# Fitting an antibody Fv to a UPF0033 domain

A cysteine, set just ahead of a proline where a loop runs into a helix, marked the site on this target, a UPF0033 domain-containing protein from Alphaproteobacteria. All structures and effects on binding were computed from a model of the interface, and none was measured.

Target sequence: MTENHSENTLDLSGLLCPLPVLKARKRLEGMAPGAILKVIATDPMSAIDMPHFCNEQGHELLDQQQHGPALIFRIRRS

Starting Fv: VH: EVQLVQSGAEVKKPGSSVKVSCKASGYVSKFNIVHWVRQAPGQGLEWIGEIIYVLGTTNYNQKFKDRATLTVDKSTSTAYMELSSLRSEDTAVYYCARRVFGLRVTYMEVIWGQGTLVTVSS VL: DIQMTQSPSSVSASVGDRVTITCKASQGNYESHAWYQQKPGKSPKLLIYADFKLASGVPSRFSDSGSGTDFTLTISSLQPEDFATYFCQQRYDNISTFGGGTKVEIK

Predicted structure:
């Protein structure tokens, strides 16, 4: 188990585009390169704009899962 | 410059349905959400619902969820709003608007159609 | 659903005046709001969205502030082209609602 993953969780439930991407960008900018951010979003648009954001900014999208209404992303800061 | 061109004004009888179209006249990023908003004469803006263009996922104002249907036709870059069981209080200008993200996704525009007057009268 | 209370419903003002318009939303937060301007016979125009960002081409005399579900649009020095109706909008949890509008009229 990796204890450090829970420390970098950003819960964006209820927020709608463009806010999930804007907040994820701000959090990632404050993190060290290589650090992993777990993002929770409930906006269906996040299935499209979050992967696009990662590609545009050079961050690695490690994982994307759906748990009921929530989308869970794991993003490694470049 | 991209414009959203809506179908023309309509006069409808109570109990009937109307389907308003909204076509993009140029390139619009696929990362867009089509909103439908109406404005009764002399009144404010009322949100009807939205459809995520690429996914077809819809969200409706609860007031309209049983009567409104939002769809897209990607081959023609056209969005549609159908409202059934029309009443006199549905008389309004109906707008489509697209929230469009640029390639950087941190920039957003809202492009509005010109509006479609729907008049419901006997 | 989101309940929106926008005030005032109208204001009479002169060129150069500072104008303040407020909105209260029943849910969401100040980052999830937007402001629109609408002139008679025209479609609405986005002024401010998400985290107080000015839309492209909107002059800096327009500003936004807020906390929680309360937020305020300020026009620091009213210009002739600013006489219009203004609407707040809150979008949260896949629901969107507009405020009732504020008509800014020439005194």
């Amino acid at each position: 188990m990796t204890e450090n993953h829970s420390e970098n969780t950003l819960d964006l439930s209820g927020l709608l585009c463009p806010l999930p991407v804007l907040k994820a960008r701000k959090r990632l900018e404050g993190m060290a390169p290589g650090a992993i951010l777990k993002v929770i979003a409930t906006d269906p648009m996040s299935a499209i704009d979050m992967p696009h954001f990662c590609n545009e900014q050079g961050h690695e999208l490690l994982d994307q899962q759906q748990h009921g209404p929530a989308l869970i992303f794991r993003i490694r800061r470049s | 410059e991209v414009q959203l061109v809506q179908s023309g004004a309509e006069v409808k009888k109570p109990g009937s349905s109307v389907k308003v179209s909204c076509k993009a006249s140029g390139y619009v990023s696929k990362f867009n959400i089509v909103h439908w908003v109406r404005q009764a004469p002399g009144q404010g803006l009322e949100w009807i619902g939205e459809i995520i263009y690429v996914l077809g996922t819809t969200n409706y104002n609860q007031k309209f969820k049983d009567r409104a249907t939002l769809t897209v036709d990607k081959s023609t870059s056209t969005a549609y709003m159908e409202l059934s069981s029309l009443r006199s209080e549905d008389t309004a200008v109906y707008y489509c608007a697209r929230r469009v993200f640029g390639l950087r996704v941190t920039y957003m525009e809202v492009i509005w159609g010109q509006g479609t007057l729907v008049t419901v009268s006997s | 659903d989101i309940q929106m209370t926008q005030s005032p419903s109208s204001v009479s003002a002169s060129v150069g005046d500072r104008v303040t318009i407020t909105c209260k939303a029943s849910q969401g937060n100040y980052e999830s709001h937007a402001w629109y301007q609408q002139k008679p016979g025209k479609s609405p125009k986005l002024l401010i969205y998400a985290d107080f960002k000015l839309a492209s081409g909107v002059p800096s005399r327009f500003s936004d502030s807020g906390s929680g579900t309360d937020f305020t649009l300020t026009i620091s020095s009213l210009q002739p082209e600013d006489f219009a109706t203004y609407f707040c909008q809150q979008r949260y949890d896949n629901i969107s609602t507009f405020g009732g509008g504020t008509k800014v009229e020439i005194k």

Numbering is sequential along each chain. Antibody residues are labelled heavy or light, and all others belong to the target.

In the starting model, heavy F101 lay against that cysteine, C17, and its neighbour P18. The heavy chain also covered the helical surface from P44 to F53, while the light chain followed the G14–C17 loop and the helix carrying L19 and K23. Each trial was built on and compared with the best design so far, the template.

## Trial 1: heavy V54L and light D51E

Heavy V54 in CDR-H2 rested on I48, and light D51 in CDR-L2 only grazed L19. With both substituted, the modelled interface improved, and this design became the template. Light E51 formed a salt bridge with K23, while heavy L54 had no steady contact and heavy V105 left F53. Glutamate's extra methylene probably brought its charge within reach of the lysine, although neither substitution was tested alone.

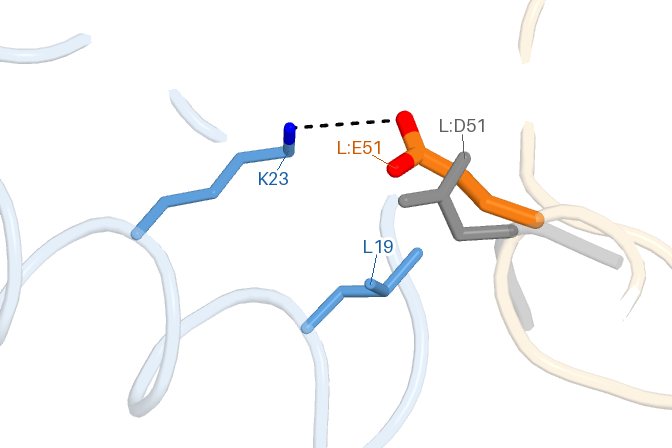
Light D51E near L19 and K23, with the old binder laid onto the new pose, the old side chain gray, the new one orange and target residues blue. Here and below, any dashes link polar atoms that lie close in one sampled model; the discussion ignores those that don't recur across predictions.

## Trial 2: heavy F31R

In CDR-H1, heavy F31 lay against I48 and H52. Arginine improved the modelled interface greatly and was carried forward. It kept both contacts and added a hydrogen bond to H52, and heavy V105 regained F53. Its aliphatic stem apparently replaced the ring's packing, while its polar tip offered something phenylalanine could not.

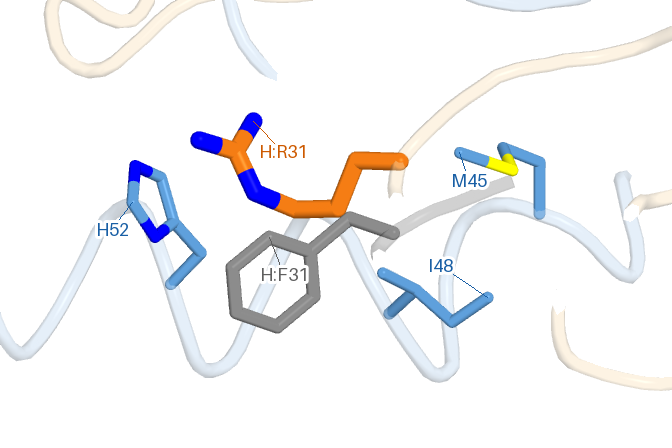
Heavy F31R beside M45, I48 and H52.

## Trial 3: light Y92S

Light Y92 in CDR-L3 covered G14 and L15. On changing it to serine, the modelled interface deteriorated sharply, and the Fv could no longer be placed reliably. Glycine leaves the backbone exposed for a flat ring to lie on, and serine was probably too small to cover that surface.

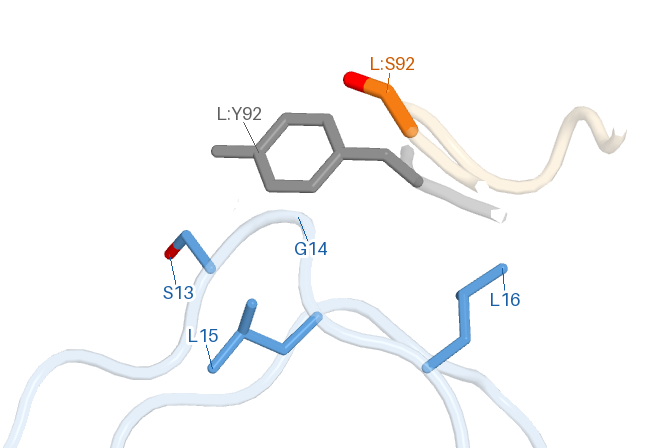
Light Y92S by the S13–L16 loop, with the variant laid onto the template's pose.

## Trial 4: heavy M108L and light S32Q

Heavy M108 in CDR-H3 had no steady contact in this template, and light S32 in CDR-L1 merely brushed L15 and L19. The modelled interface deteriorated, so the pair was dropped. Heavy L108 found no steady partner either. Light Q32 pressed against L15 and L19 and hydrogen-bonded to the L16 backbone, but light Y92 lost L15 and heavy V105 lost F53. The new contacts may have displaced more useful ones, though this trial could not separate the two substitutions.

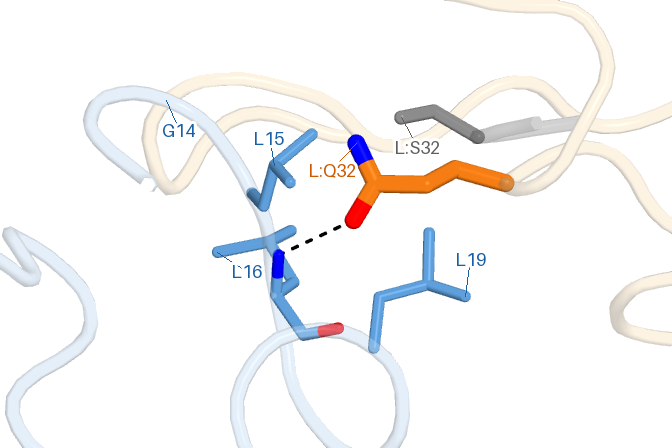
Light S32Q in the double variant, with G14, L15, L16 and L19.

## Trial 5: light S32Q

This time light S32, at the fringe of L15 and L19, was changed alone. Again the modelled interface deteriorated. Glutamine made the same contacts as before, and CDR-H3 rearranged: heavy F101 moved from C17 and M45 to V21 and L22, while heavy L103 gained F53 but lost its backbone hydrogen bond to H52. The glutamine was therefore unfavorable by itself, perhaps because its bulk altered how the other loops sat.

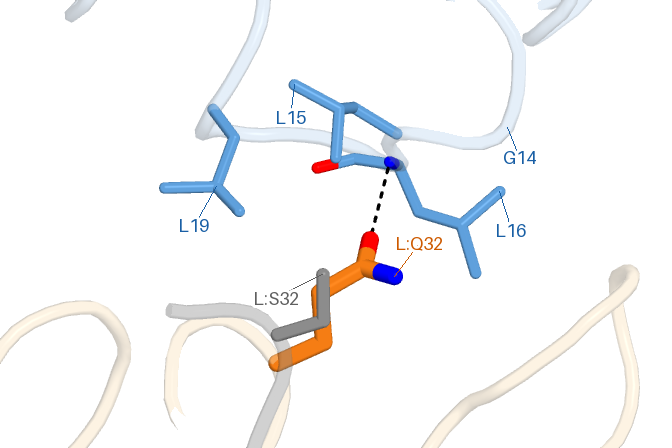
Light S32Q alone, with G14, L15, L16 and L19.

## Trial 6: light E31W

Light E31 in CDR-L1 leaned on L19 and formed a salt bridge with K23. With tryptophan there, the modelled interface deteriorated. The indole only skimmed L15 and L19, and light N94 lost a hydrogen bond to the T42 backbone. A charge pair seemed to have been given up for very little packing.

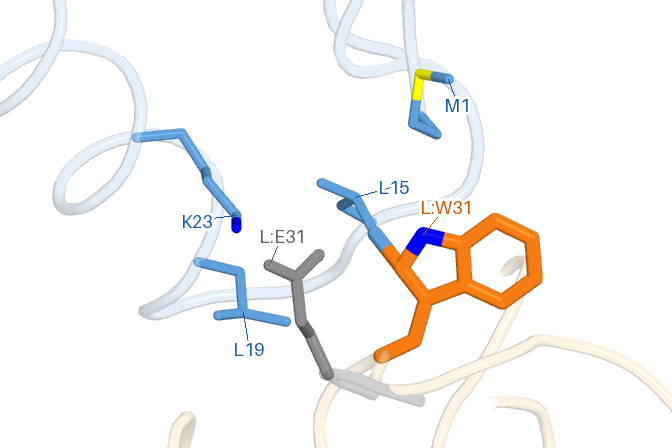
Light E31W with L15, L19 and K23.

## Trial 7: heavy F101L

The ring of heavy F101 in CDR-H3 touched C17, P18 and M45. Leucine left the modelled interface about the same and was not kept. It contacted P18, V21 and D49, and heavy I33 reached C17. Hydrogen bonds appeared from heavy R99 to C17 and heavy R104 to R25, while those from heavy L103 to H52 and light N94 to T42 disappeared. The gains and losses plausibly cancelled.

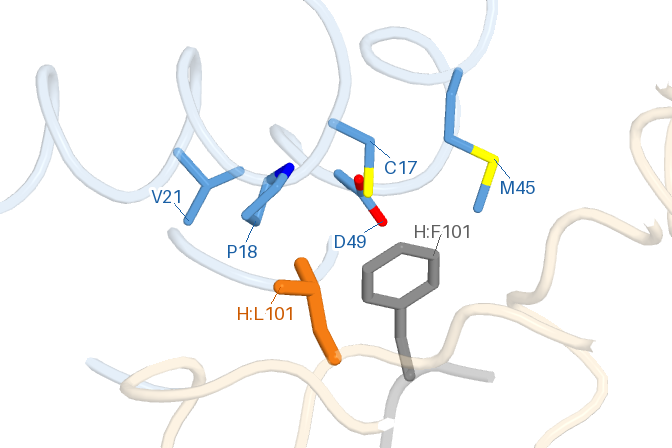
Heavy F101L among C17, P18, V21, M45 and D49.

## Trial 8: light A50R

The methyl group of light A50 in CDR-L2 sat against L19. The modelled interface deteriorated severely with arginine, which found no lasting contact. The Fv shifted, heavy V105 came off V21 and F53, and heavy L103 lost its bond to H52. There was probably no room for a long, charged side chain against this leucine.

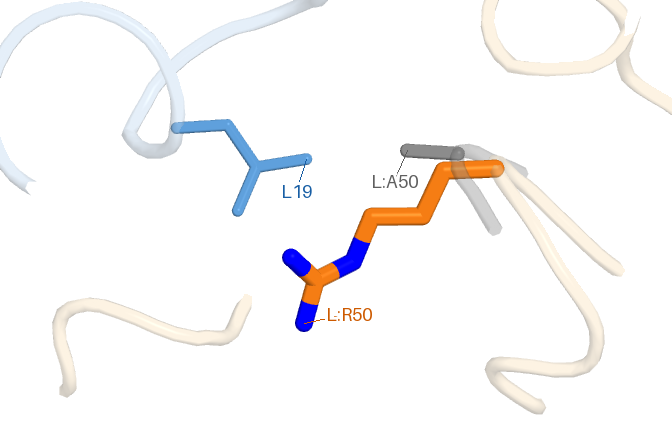
Light A50R near L19, with the old binder laid onto the new pose.

## Trial 9: heavy L103Q

Heavy L103 in CDR-H3 held H52 through a backbone hydrogen bond. After substitution with glutamine, the modelled interface was essentially unchanged, and the template stayed. The bond persisted, as one would expect for a contact that did not use the side chain.

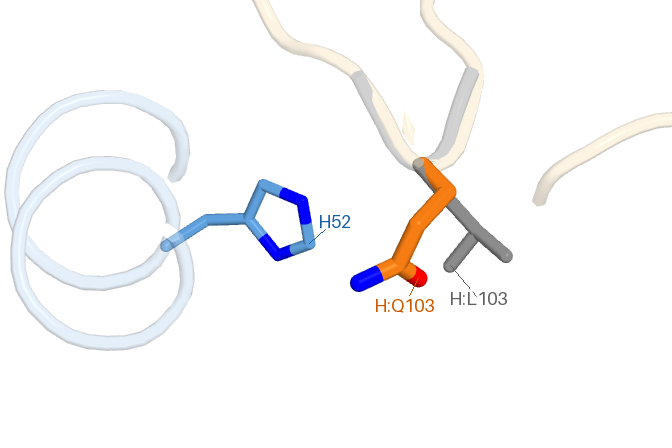
Heavy L103Q next to H52.

## Trial 10: heavy T106Y

Further along CDR-H3, heavy T106 contacted L22 and R25. Tyrosine improved the modelled interface and entered the template. It retained both contacts, extended to V21 and F53, and hydrogen-bonded to Q57. Its neighbours adjusted: heavy F101 exchanged M45 for V21 and L22, and heavy L103 took over V21 from heavy V105 while losing its bond to H52. The likely benefit was a ring large enough to span the two helices, with a hydroxyl suited to the patch's polar edge.

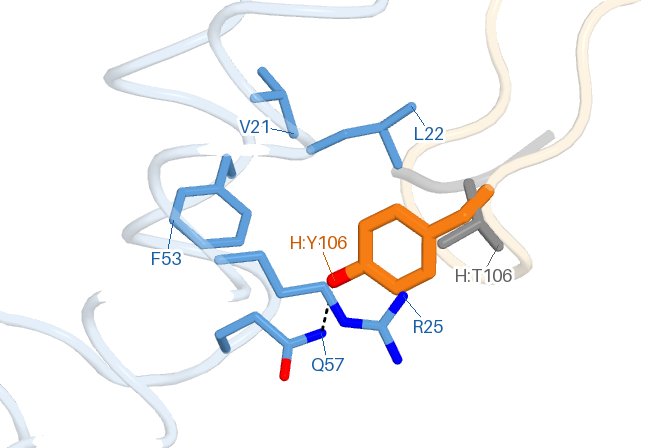
Heavy T106Y with V21, L22, R25, F53 and Q57.

## Trial 11: heavy L55P and light E51R

Heavy L55 in CDR-H2 rested on I48, and light E51 paired with K23. Changing both made the modelled interface deteriorate drastically, leaving no dependable pose. Arginine could have repelled K23, and proline could have distorted CDR-H2, but their shares of the loss were not separable.

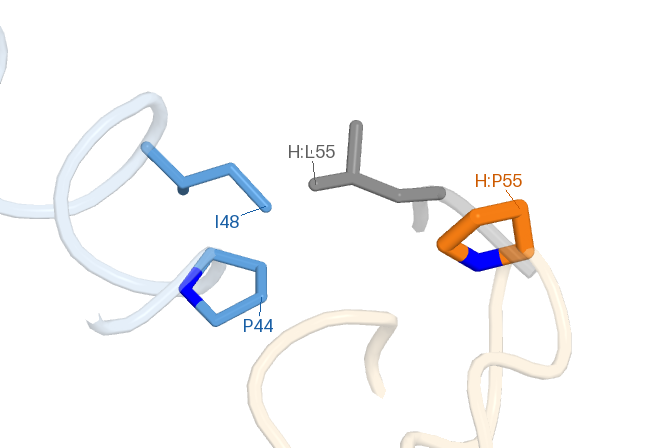
Heavy L55P near P44 and I48.

## Trial 12: light S32Q

Light S32 still made only glancing contact with L15 and L19 when glutamine was tried on the template carrying heavy Y106. Here the modelled interface deteriorated steeply. Light Q32 lay against L15, L16 and L19 and again bonded to the L16 backbone. Heavy F101 lost V21 and L22, heavy Y106 traded R25 for P18, and the heavy L103 backbone bonded to R25. Each time, this glutamine's local gains came with changes in CDR-H3, suggesting that it acted as a wedge.

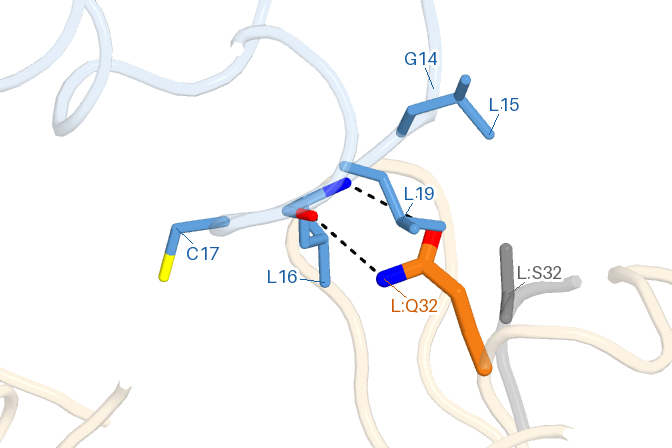
Light S32Q with the G14–C17 loop and L19.

## Trial 13: heavy N32W

Heavy N32 in CDR-H1 scarcely reached M45. The modelled interface deteriorated when it became tryptophan. The indole made no steady contact with the target, and the only other change was that light E51 gained L19. The contacts did not explain this result.

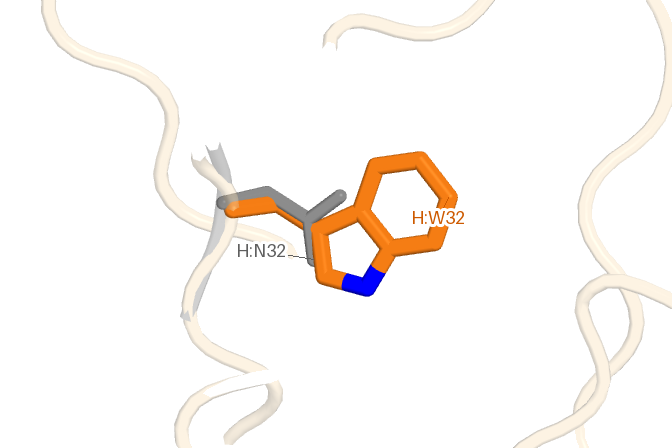
Heavy N32W, with no target residue close enough to be drawn.

## Trial 14: light Y92N

Asparagine replaced light Y92, whose ring still lay over G14 and L15. The modelled interface deteriorated greatly, and as with serine, no convincing pose emerged. A short polar group apparently could not stand in for the ring.

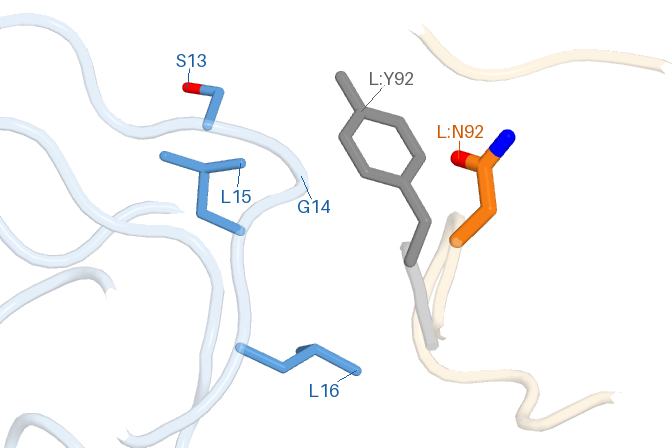
Light Y92N by the S13–L16 loop, with the variant laid onto the template's pose.

## Trial 15: light Y92Q

The same tyrosine on G14 and L15 was next exchanged for the longer amide, glutamine. Once more the modelled interface deteriorated sharply. Light Q92 only brushed G14 and L16. Light Y49 gained a hydrogen bond to the C17 backbone, but heavy Y106 lost F53, light K53 lost L22 and light N94 lost T42. Such distant losses suggested that the ring helped seat the whole Fv.

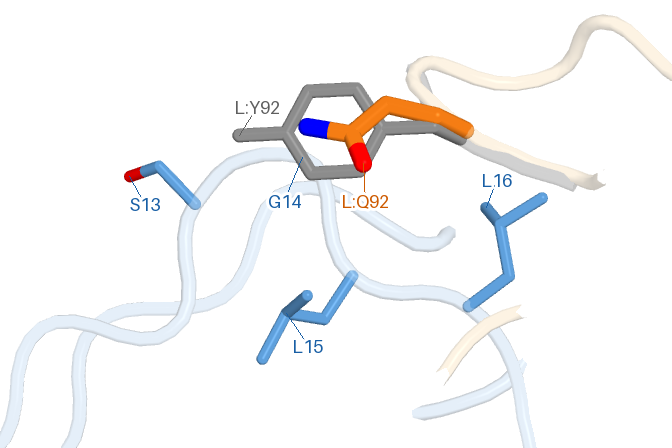
Light Y92Q beside S13, G14, L15 and L16.

## Trial 16: heavy M108F

In this template, heavy M108 touched C17 and P18. The modelled interface held roughly level with phenylalanine, so methionine stayed. The ring kept only P18, light E51 and light F52 replaced light K53 on L22, and heavy Y106 lost F53. The position seemed to accommodate a larger hydrophobic group without profiting from it.

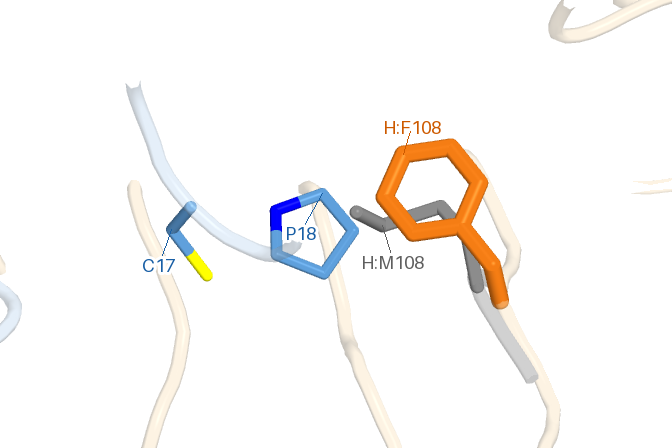
Heavy M108F beside C17 and P18.

## Trial 17: light Y92D

Aspartate put a negative charge where light Y92 had covered G14 and L15. The modelled interface deteriorated severely. Light D92 formed a salt bridge with K26, but in a shifted pose, with heavy I52 and heavy T57 off P44 and heavy Y106 off L22. As with the other substitutions here, loss of the ring was the likely cause, and a new charge pair did not compensate.

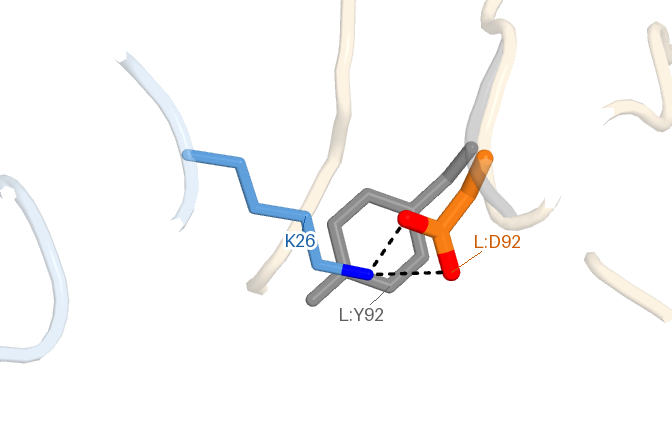
Light Y92D with K26, with the old binder laid onto the new pose.

## The final design

The best design was the template from trial 10, carrying heavy F31R, heavy V54L, heavy T106Y and light D51E. Its modelled interface was greatly improved over the start and was predicted with confidence. In this model, heavy R31 formed a salt bridge with D49, heavy R104 formed another with E56, and heavy L54 touched I48.

Final Fv: VH: EVQLVQSGAEVKKPGSSVKVSCKASGYVSKRNIVHWVRQAPGQGLEWIGEIIYLLGTTNYNQKFKDRATLTVDKSTSTAYMELSSLRSEDTAVYYCARRVFGLRVYYMEVIWGQGTLVTVSS VL: DIQMTQSPSSVSASVGDRVTITCKASQGNYESHAWYQQKPGKSPKLLIYAEFKLASGVPSRFSDSGSGTDFTLTISSLQPEDFATYFCQQRYDNISTFGGGTKVEIK

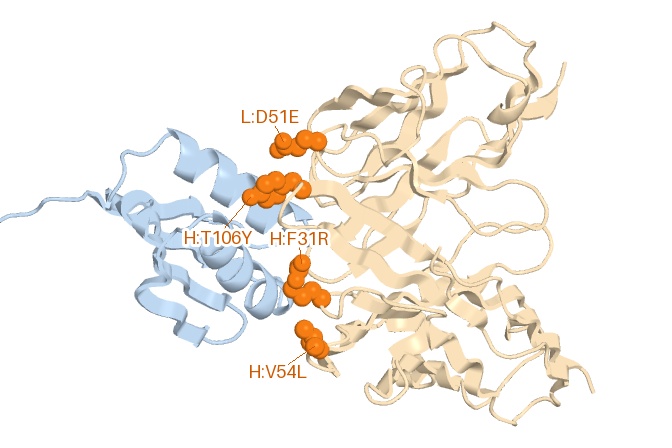
The final complex, with the target pale blue, the binder pale orange and side chains that differ from the start as orange spheres.

## What this target wanted from a binder

The predictions favored hydrophobic cover over C17, P18 and V21, with matched charges around it. Heavy F101 and heavy M108 provided much of that cover and tolerated leucine and phenylalanine respectively, while aliphatic CDR-H2 residues covered P44, M45 and I48. Heavy position 103 accepted either leucine or glutamine.

Tyrosine was favored at light 92, over G14 and L15, where every smaller polar replacement was very costly, and at heavy 106, between the helices. Around the rim, the models preferred arginine at heavy 31, beside I48, D49 and H52, and glutamates facing K23 at light 31 and probably light 51.

The predictions argued against removing those charges, or placing arginine at light 50, glutamine at light 32 or tryptophan at heavy 32, where smaller residues fared better. Extra contacts at one position were no guarantee of stronger predicted binding, particularly when they came at the expense of contacts in CDR-H3.